# Side chains at the interface of a YoeB minibinder

The target was the putative mRNA interferase YoeB from Ferruginivarius sediminum.

Target sequence: MRRVEFSSVARRQLARVAKKRPELLSAVFESVADLRLDPFGGLNKPEPLRGSYQGYWSIRLNKKDRLVYTVADDSILVYSVEGHYNDH

Starting minibinder, 66 residues: SMSPREAVKLASKILKSVAAEVPAEGDKDEITVLKKMKKRLLAKAKTPETKIAVRYIKVFFDILLQ

Modelled complex:
Amino acid sequence: MRRVEFSSVARRQLARVAKKRPELLSAVFESVADLRLDPFGGLNKPEPLRGSYQGYWSIRLNKKDRLVYTVADDSILVYSVEGHYNDH
Amino acid sequence: SMSPREAVKLASKILKSVAAEVPAEGDKDEITVLKKMKKRLLAKAKTPETKIAVRYIKVFFDILLQ
């Protein structure tokens, strides 16, 4: 099972989220736990990103927020857990 | 006997409960809040099932507190 790492951006987001947005913290926990079980499918329904975000994946956490990540051989790298990317 | 998916569901329920018990305090920093939440969630580990579930959450919090 792959280990999970967080970017410095994601870690700062999660610290604020834990304090101010506990429902989003819970959603991140569930999503990350499911990614460790199945990084490309399962309950998360992850979507590969295109264009300038090629090589990244996205999970919808709610209407406004996405979890953005990539998968290496032995790890999952979470880049961001707040906000919505725009890839026009 | 509990599947990984069942353990994650129970863990998510415990996390939601702890989050409701530890309200945001405007003058507390995020690390203090995370440590308080971790202490509360560990106290929820009273049955074999909750001990397994809490281990999932503990790993998550330990990563955040590093």
């Amino acid at each position: 099972m792959r280990r999970v790492e967080f970017s410095s951006v994601a870690r700062r987001q999660l610290a604020r989220v834990a304090k101010k947005r506990p429902e989003l913290l819970s959603a991140v926990f569930e999503s990350v736990a499911d990614l460790r079980l199945d990084p490309f499918g399962g309950l998360n329904k992850p979507e590969p990103l295109r264009g300038s975000y090629q090589g990244y994946w996205s999970i919808r956490l709610n209407k406004k927020d996405r979890l953005v990540y990539t998968v290496a051989d032995d790890s999952i790298l979470v880049y961001s857990v707040e906000g919505h990317y725009n890839d026009h | 006997s509990m599947s990984p998916r069942e353990a994650v569901k129970l863990a998510s329920k415990i996390l939601k409960s702890v989050a409701a018990e530890v309200p945001a305090e405007g003058d507390k920093d995020e690390i203090t809040v995370l440590k308080k939440m971790k202490k509360r969630l560990l106290a929820k580990a009273k049955t074999p099932e909750t001990k397994i579930a809490v281990r999932y959450i503990k790993v998550f919090f330990d990563i955040l507190l590093q």

All structures and binding changes described here were computed, and none was measured.

## Binder helix 1 and the surface around target F29

In the first variant, the binder swap P4V kept predicted binding steady. P4, in helix 1, had rested against target L37, whereas valine only grazed it. That contact therefore seemed to contribute little, and the starting design remained the current lead.

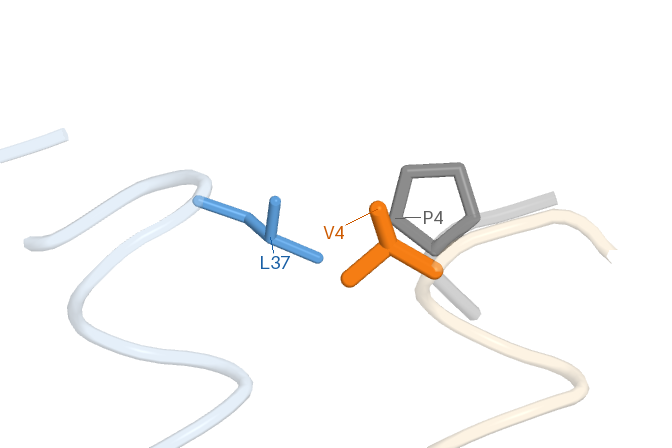
The P4V swap beside target L37, with the old side chain in gray, the new one in orange and the target residue in blue. Dashes in these pictures mark polar contacts in a single prediction; the description keeps to bonds found in a majority of the models.

Modelled engagement of the target by the A11I variant waned sharply. The methyl group of binder A11 had lain against target F29, and with isoleucine there the binder could not be placed reliably. A branched, larger side chain probably needed more room than this part of helix 1 offered.

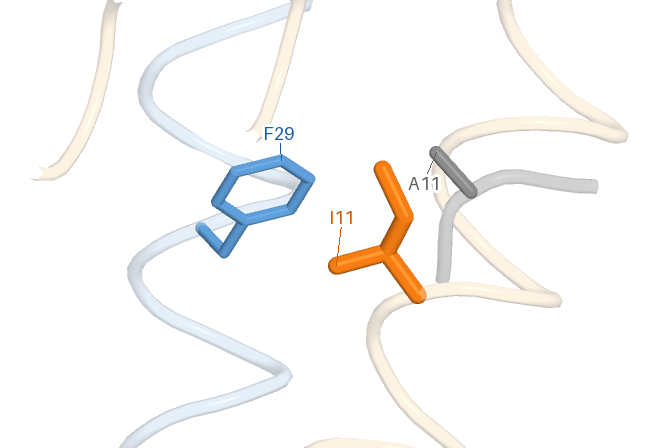
The A11I swap with target F29.

For the F60K variant, predicted binding deteriorated severely. Binder F60, in helix 3, had nestled among target F6, L25, V28 and F29, while the lysine variant gave no dependable bound structure. The likely cost was twofold: lysine removed a broad nonpolar ring and brought a charge to a site with no obvious partner for it.

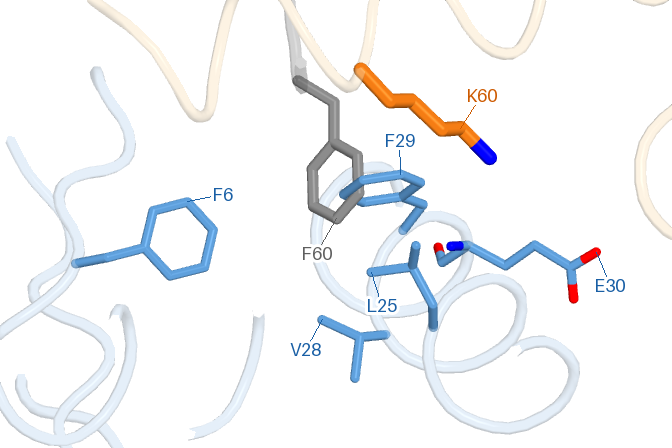
The F60K swap with target F6, L25, V28, F29 and E30.

The computed consequence of A19G was greatly weakened binding. Binder A19, in helix 1, had touched target P22, and the glycine variant had no trustworthy placement on the target. Glycine lacks the methyl group for that contact and also makes a helix more costly to form, so either effect could have contributed.

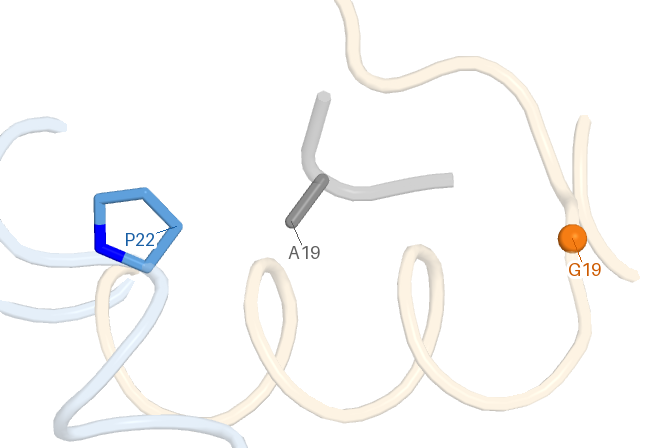
The A19G variant laid onto the earlier design's pose, with target P22.

The S12V variant was expected to bind about as well as the current lead. Binder S12, in helix 1, had contacted target F29 and E30 and hydrogen-bonded to the latter. Valine kept both neighbours without the hydrogen bond. The salt bridge from binder K16 to target E30 also disappeared, as did the contact of binder A19 with target P22, suggesting that these interactions were dispensable.

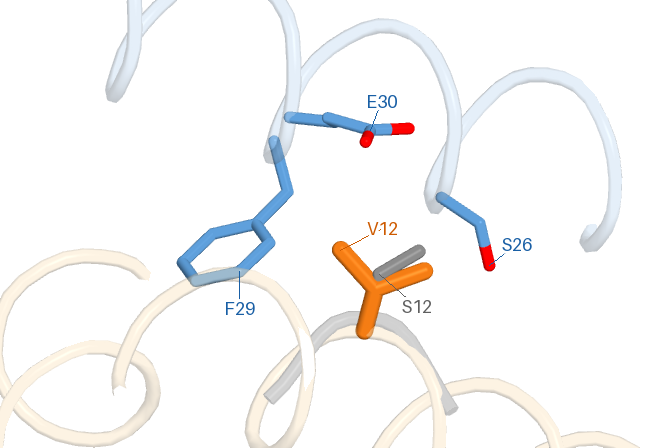
The S12V swap with target S26, F29 and E30.

A11Y amounted to a major downgrade in predicted binding. Tyrosine still met target F29, as alanine had, but other contacts along helix 1 changed. Binder R5 lost its salt bridge to target D34, binder V8 traded target A33 for E30, and binder S12 left target F29. Together with A11I, this suggested that bulk at position 11 kept the helix from seating properly.

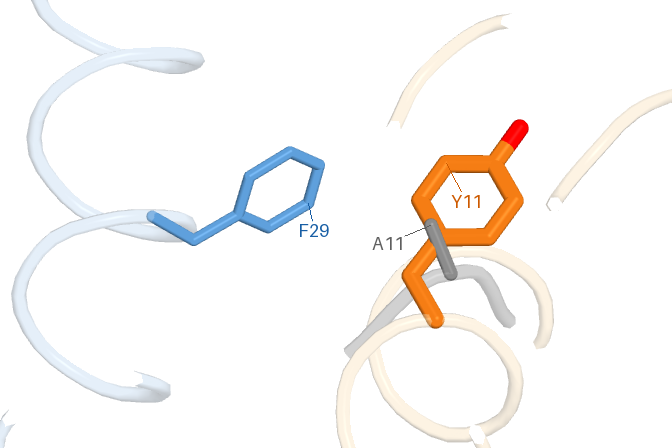
The A11Y swap with target F29.

## Binder helices 2 and 3 and the loop before them

Here V33L left modelled binding about level. Leucine in helix 2 leaned on target K19 just as valine had, and the hydrocarbon stretch of a lysine can accommodate either. Elsewhere, binder S12 gained a hydrogen bond to target S26, while binder K16 lost its salt bridge to target E30 and binder M37 parted from target L25. The swap was not retained.

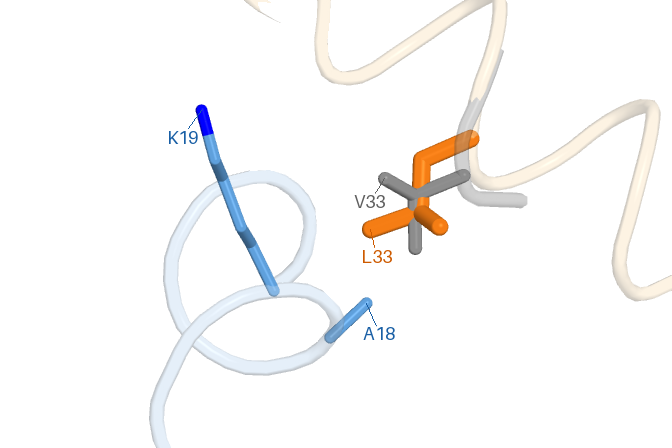
The V33L swap with target A18 and K19.

Predicted engagement by the M37P variant fell steeply. Binder M37 had reached from helix 2 to target A18 and L25, and no reliable complex emerged with proline. Because proline lacks the backbone NH used in helical hydrogen bonds, it may have distorted the helix as well as removing a long nonpolar side chain.

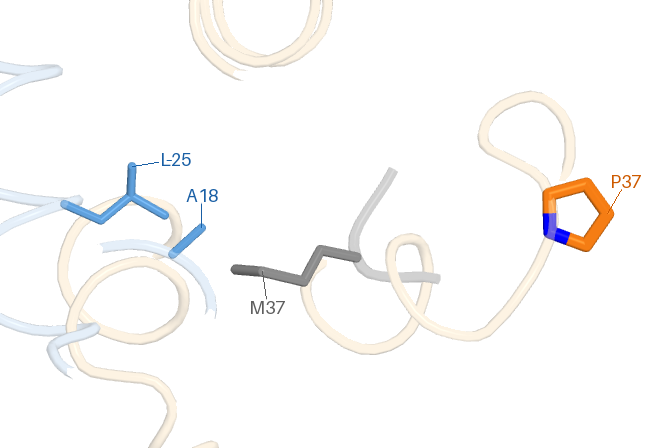
The M37P variant laid onto the earlier design's pose, with target A18 and L25.

For the I57L variant, computed binding improved greatly, and it became the current lead. Both residues lay against target F29 from helix 3. Binder I63 gained contact with target V4, while binder S12 lost target F29 and binder K16 lost its salt bridge to target E30. These changes alone did not explain so large a gain. Leucine branches farther from the backbone and generally suits helices better, so it may have steadied helix 3 or fitted the ring more comfortably.

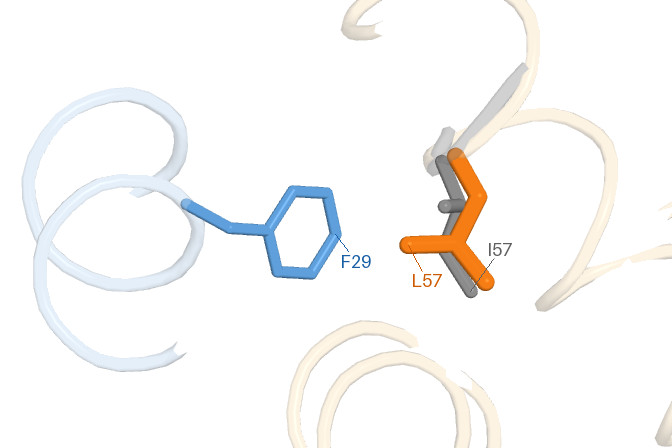
The I57L swap with target F29.

The predicted consequence of G26Q, made on the I57L design, was preserved binding. Neither glycine nor glutamine at this binder loop position held a lasting contact with the target, which probably explained the tolerance. Nearby, binder A24 lost its contact with target K19 at no evident cost. Glycine stayed in the current lead.

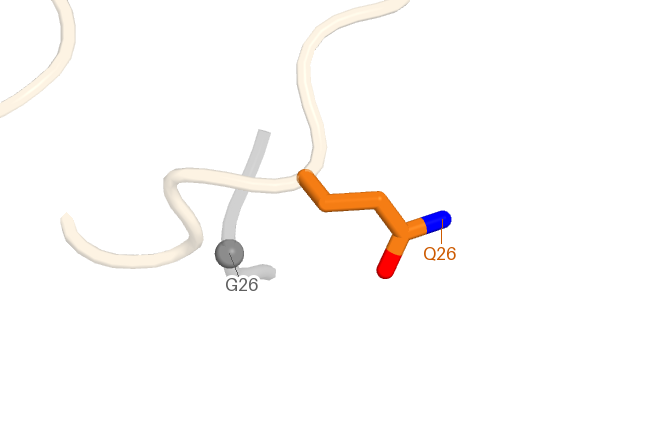
The G26Q swap, with no target residue close enough to be drawn.

## The nonpolar surface around target F6, L14 and L25

The L64Y variant was expected to bind far less avidly than the current lead. Binder L64, in helix 3, had fitted against target F6 and L14. Tyrosine kept L14 and added packing and hydrogen bonds with target R11, but lost F6. Binder F60 also left target F6 while gaining V32, and binder V33 left target K19. The larger, more polar ring apparently disturbed nonpolar packing that its hydrogen bonds could not replace.

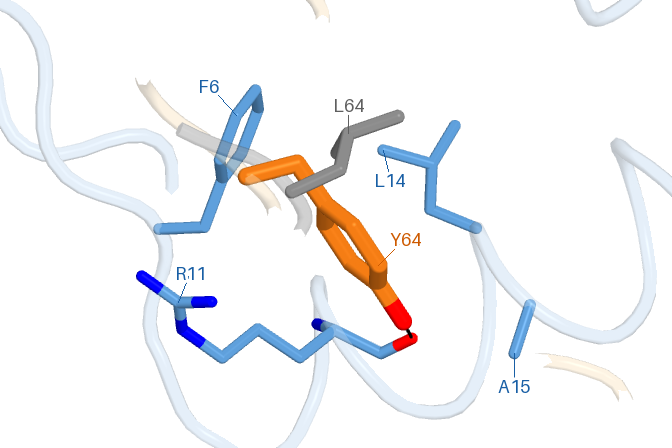
The L64Y swap with target F6, R11, L14 and A15.

Here M37W lowered predicted binding. In the current lead, binder M37 touched target A18. Tryptophan instead hydrogen-bonded to that residue's backbone and lay against target P22 and L25. Among the shifts elsewhere, binder V33 gained target A18, but binder A24 lost target K19 and binder I63 lost target V4. A rigid indole may have adapted to this surface less well than flexible methionine, despite its new interactions.

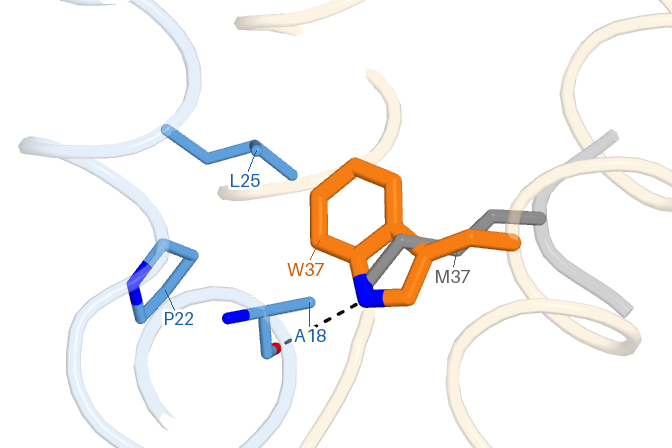
The M37W swap with target A18, P22 and L25.

Computed engagement by the F60H variant dropped markedly. Histidine retained the phenylalanine's contacts with target F6 and F29 but not those with L25 and V28. Binder A11 and Y56 also lost target F29, although binder F61 gained it. An aromatic ring alone seemed insufficient, with histidine probably too small and polar for the site.

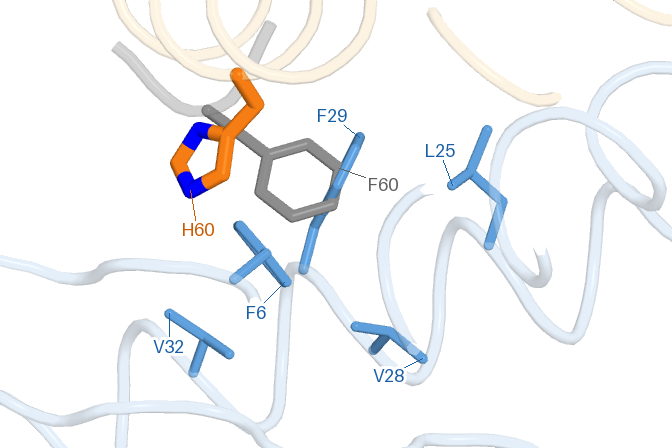
The F60H swap with target F6, L25, V28, F29 and V32.

For the L64E variant, modelled binding deteriorated badly. Glutamate gave up the leucine's contacts with target F6 and L14 and only brushed target R11, forming no salt bridge despite the opposite charge. Binder L15 and A19 also lost target S26 and P22, respectively. As with tyrosine, the result pointed to a preference for a compact nonpolar residue at position 64.

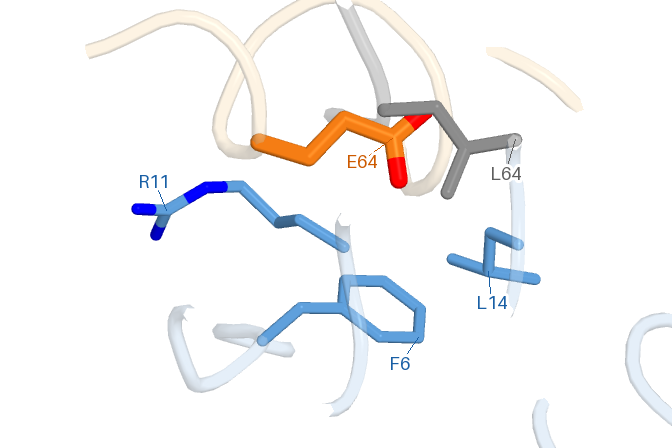
The L64E swap with target F6, R11 and L14.

The predicted consequence of I63A was strengthened binding, and the swap joined I57L in the current lead. Alanine in helix 3 kept the isoleucine's contacts with target V4 and F6, though the backbone hydrogen bond to target R11 was lost. Binder F60 now reached target V32 and binder E30 reached target R16, while binder A19 and A24 lost target P22 and K19, respectively. A small, helix-favoring residue may have let helix 3 settle more snugly.

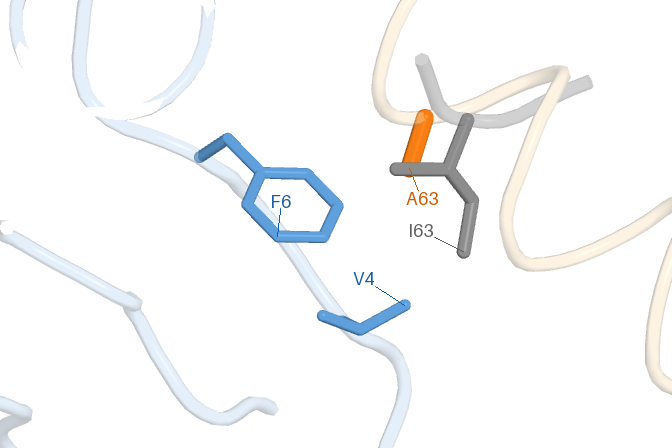
The I63A swap with target V4 and F6.

## The polar rim and the aromatic center

The E30D variant was expected to bind much as the current lead did, and it was not carried forward. Binder E30, in helix 2, had stretched along target A15, R16 and K19. The shorter aspartate kept A15, lost R16 and formed a salt bridge with K19. Binder K9 also gained a salt bridge to the target's own E30, while binder M37 lost target A18. The gains and losses may have cancelled, especially since water competes strongly with surface ion pairs.

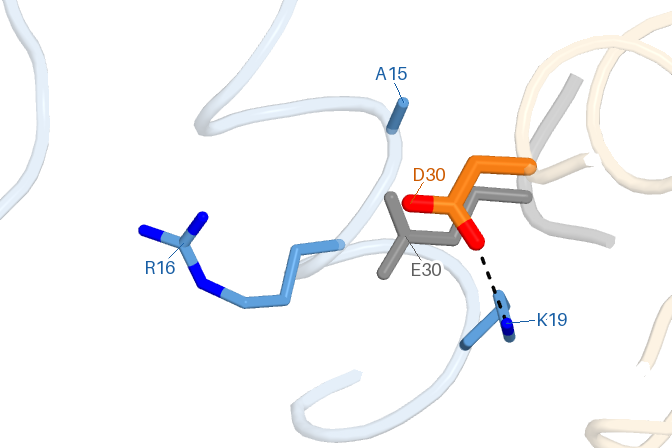
The binder's E30D swap with target A15, R16 and K19.

F60Y represented a downgrade in computed binding. Tyrosine preserved the contacts with target F6, L25, V28 and F29, lost V32, and hydrogen-bonded to the backbone of target L25 and F29. Those bonds probably failed to repay the cost of taking a hydroxyl out of water and fitting it into the site. Lysine, histidine and tyrosine were all more polar than phenylalanine, and all fared worse.

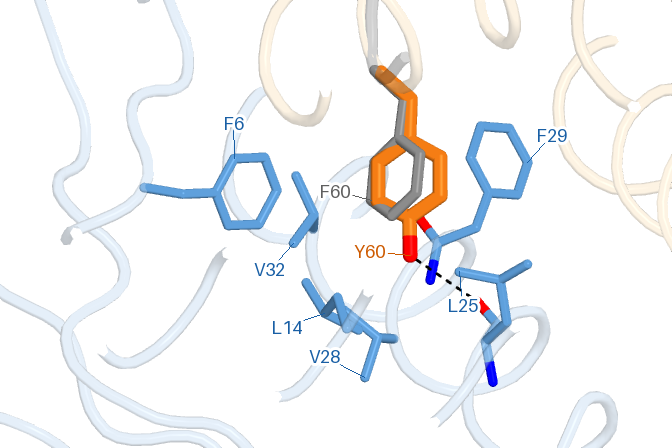
The F60Y swap with target F6, L14, L25, V28, F29 and V32.

Here V59R held predicted binding steady. Binder V59, in helix 3, had only skimmed target V4 and R36. Arginine lay against R36, bringing like charges together, while binder F60 lost target V32 and binder A63 lost target V4. The added packing may have offset the repulsion and those losses, and valine was kept.

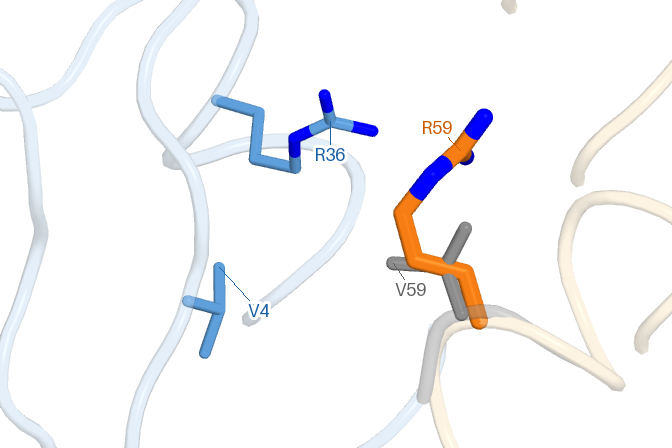
The V59R swap with target V4 and R36.

Modelled engagement by the S12H variant persisted essentially unchanged, so serine stayed. Histidine maintained the contacts with target F29 and E30, added S26, and replaced the hydrogen bond to target E30 with one to the S26 backbone. Binder K16 meanwhile lost target S26. Taken with S12V, this suggested that position 12 had room for varied chemistry, unlike its neighbour at position 11.

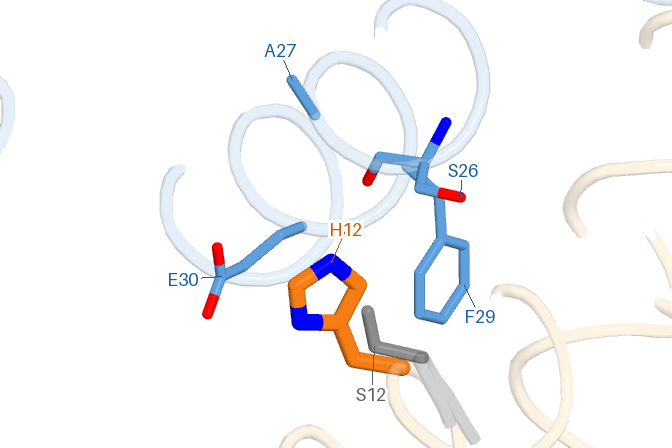
The S12H swap with target S26, A27, F29 and E30.

## The interface as a whole

The best design overall carried I57L and I63A and was predicted to bind far better than the starting design, with a confidently modelled interface.

Final sequence: SMSPREAVKLASKILKSVAAEVPAEGDKDEITVLKKMKKRLLAKAKTPETKIAVRYLKVFFDALLQ

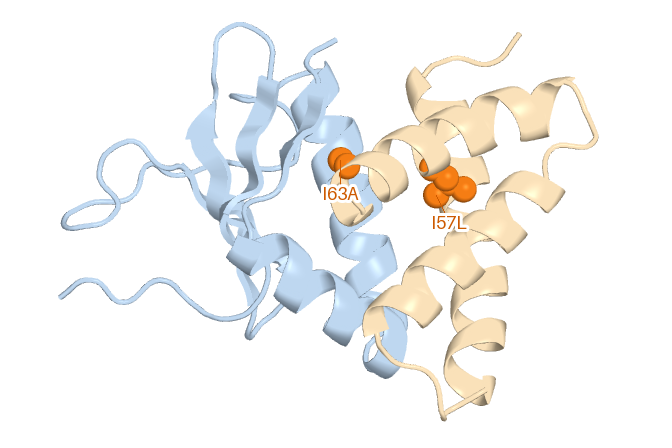
The whole final complex, with the target in pale blue, the binder in pale orange and the side chains that differ from the start as orange spheres.

The predictions favored a close nonpolar fit around target F29 and across to target F6 and L14, carried largely by binder helix 3. Phenylalanine was preferred at position 60, where it spanned target F6, L25, V28, F29 and V32. Leucine suited position 57 against target F29 and position 64 against target F6 and L14. Alanine was favored over larger residues at binder positions 11 and 63 and over glycine at 19, while flexible methionine suited position 37 beside target A18 and L25.

Binder positions 4, 12, 26, 30, 33 and 59 tolerated the swaps tried without clear benefit. The predictions argued against charged or polar groups at 60 and 64, bulk at 11, glycine at 19, and proline or tryptophan at 37. They favored preserving the helices and the shape of the nonpolar surface over adding hydrogen bonds or salt bridges.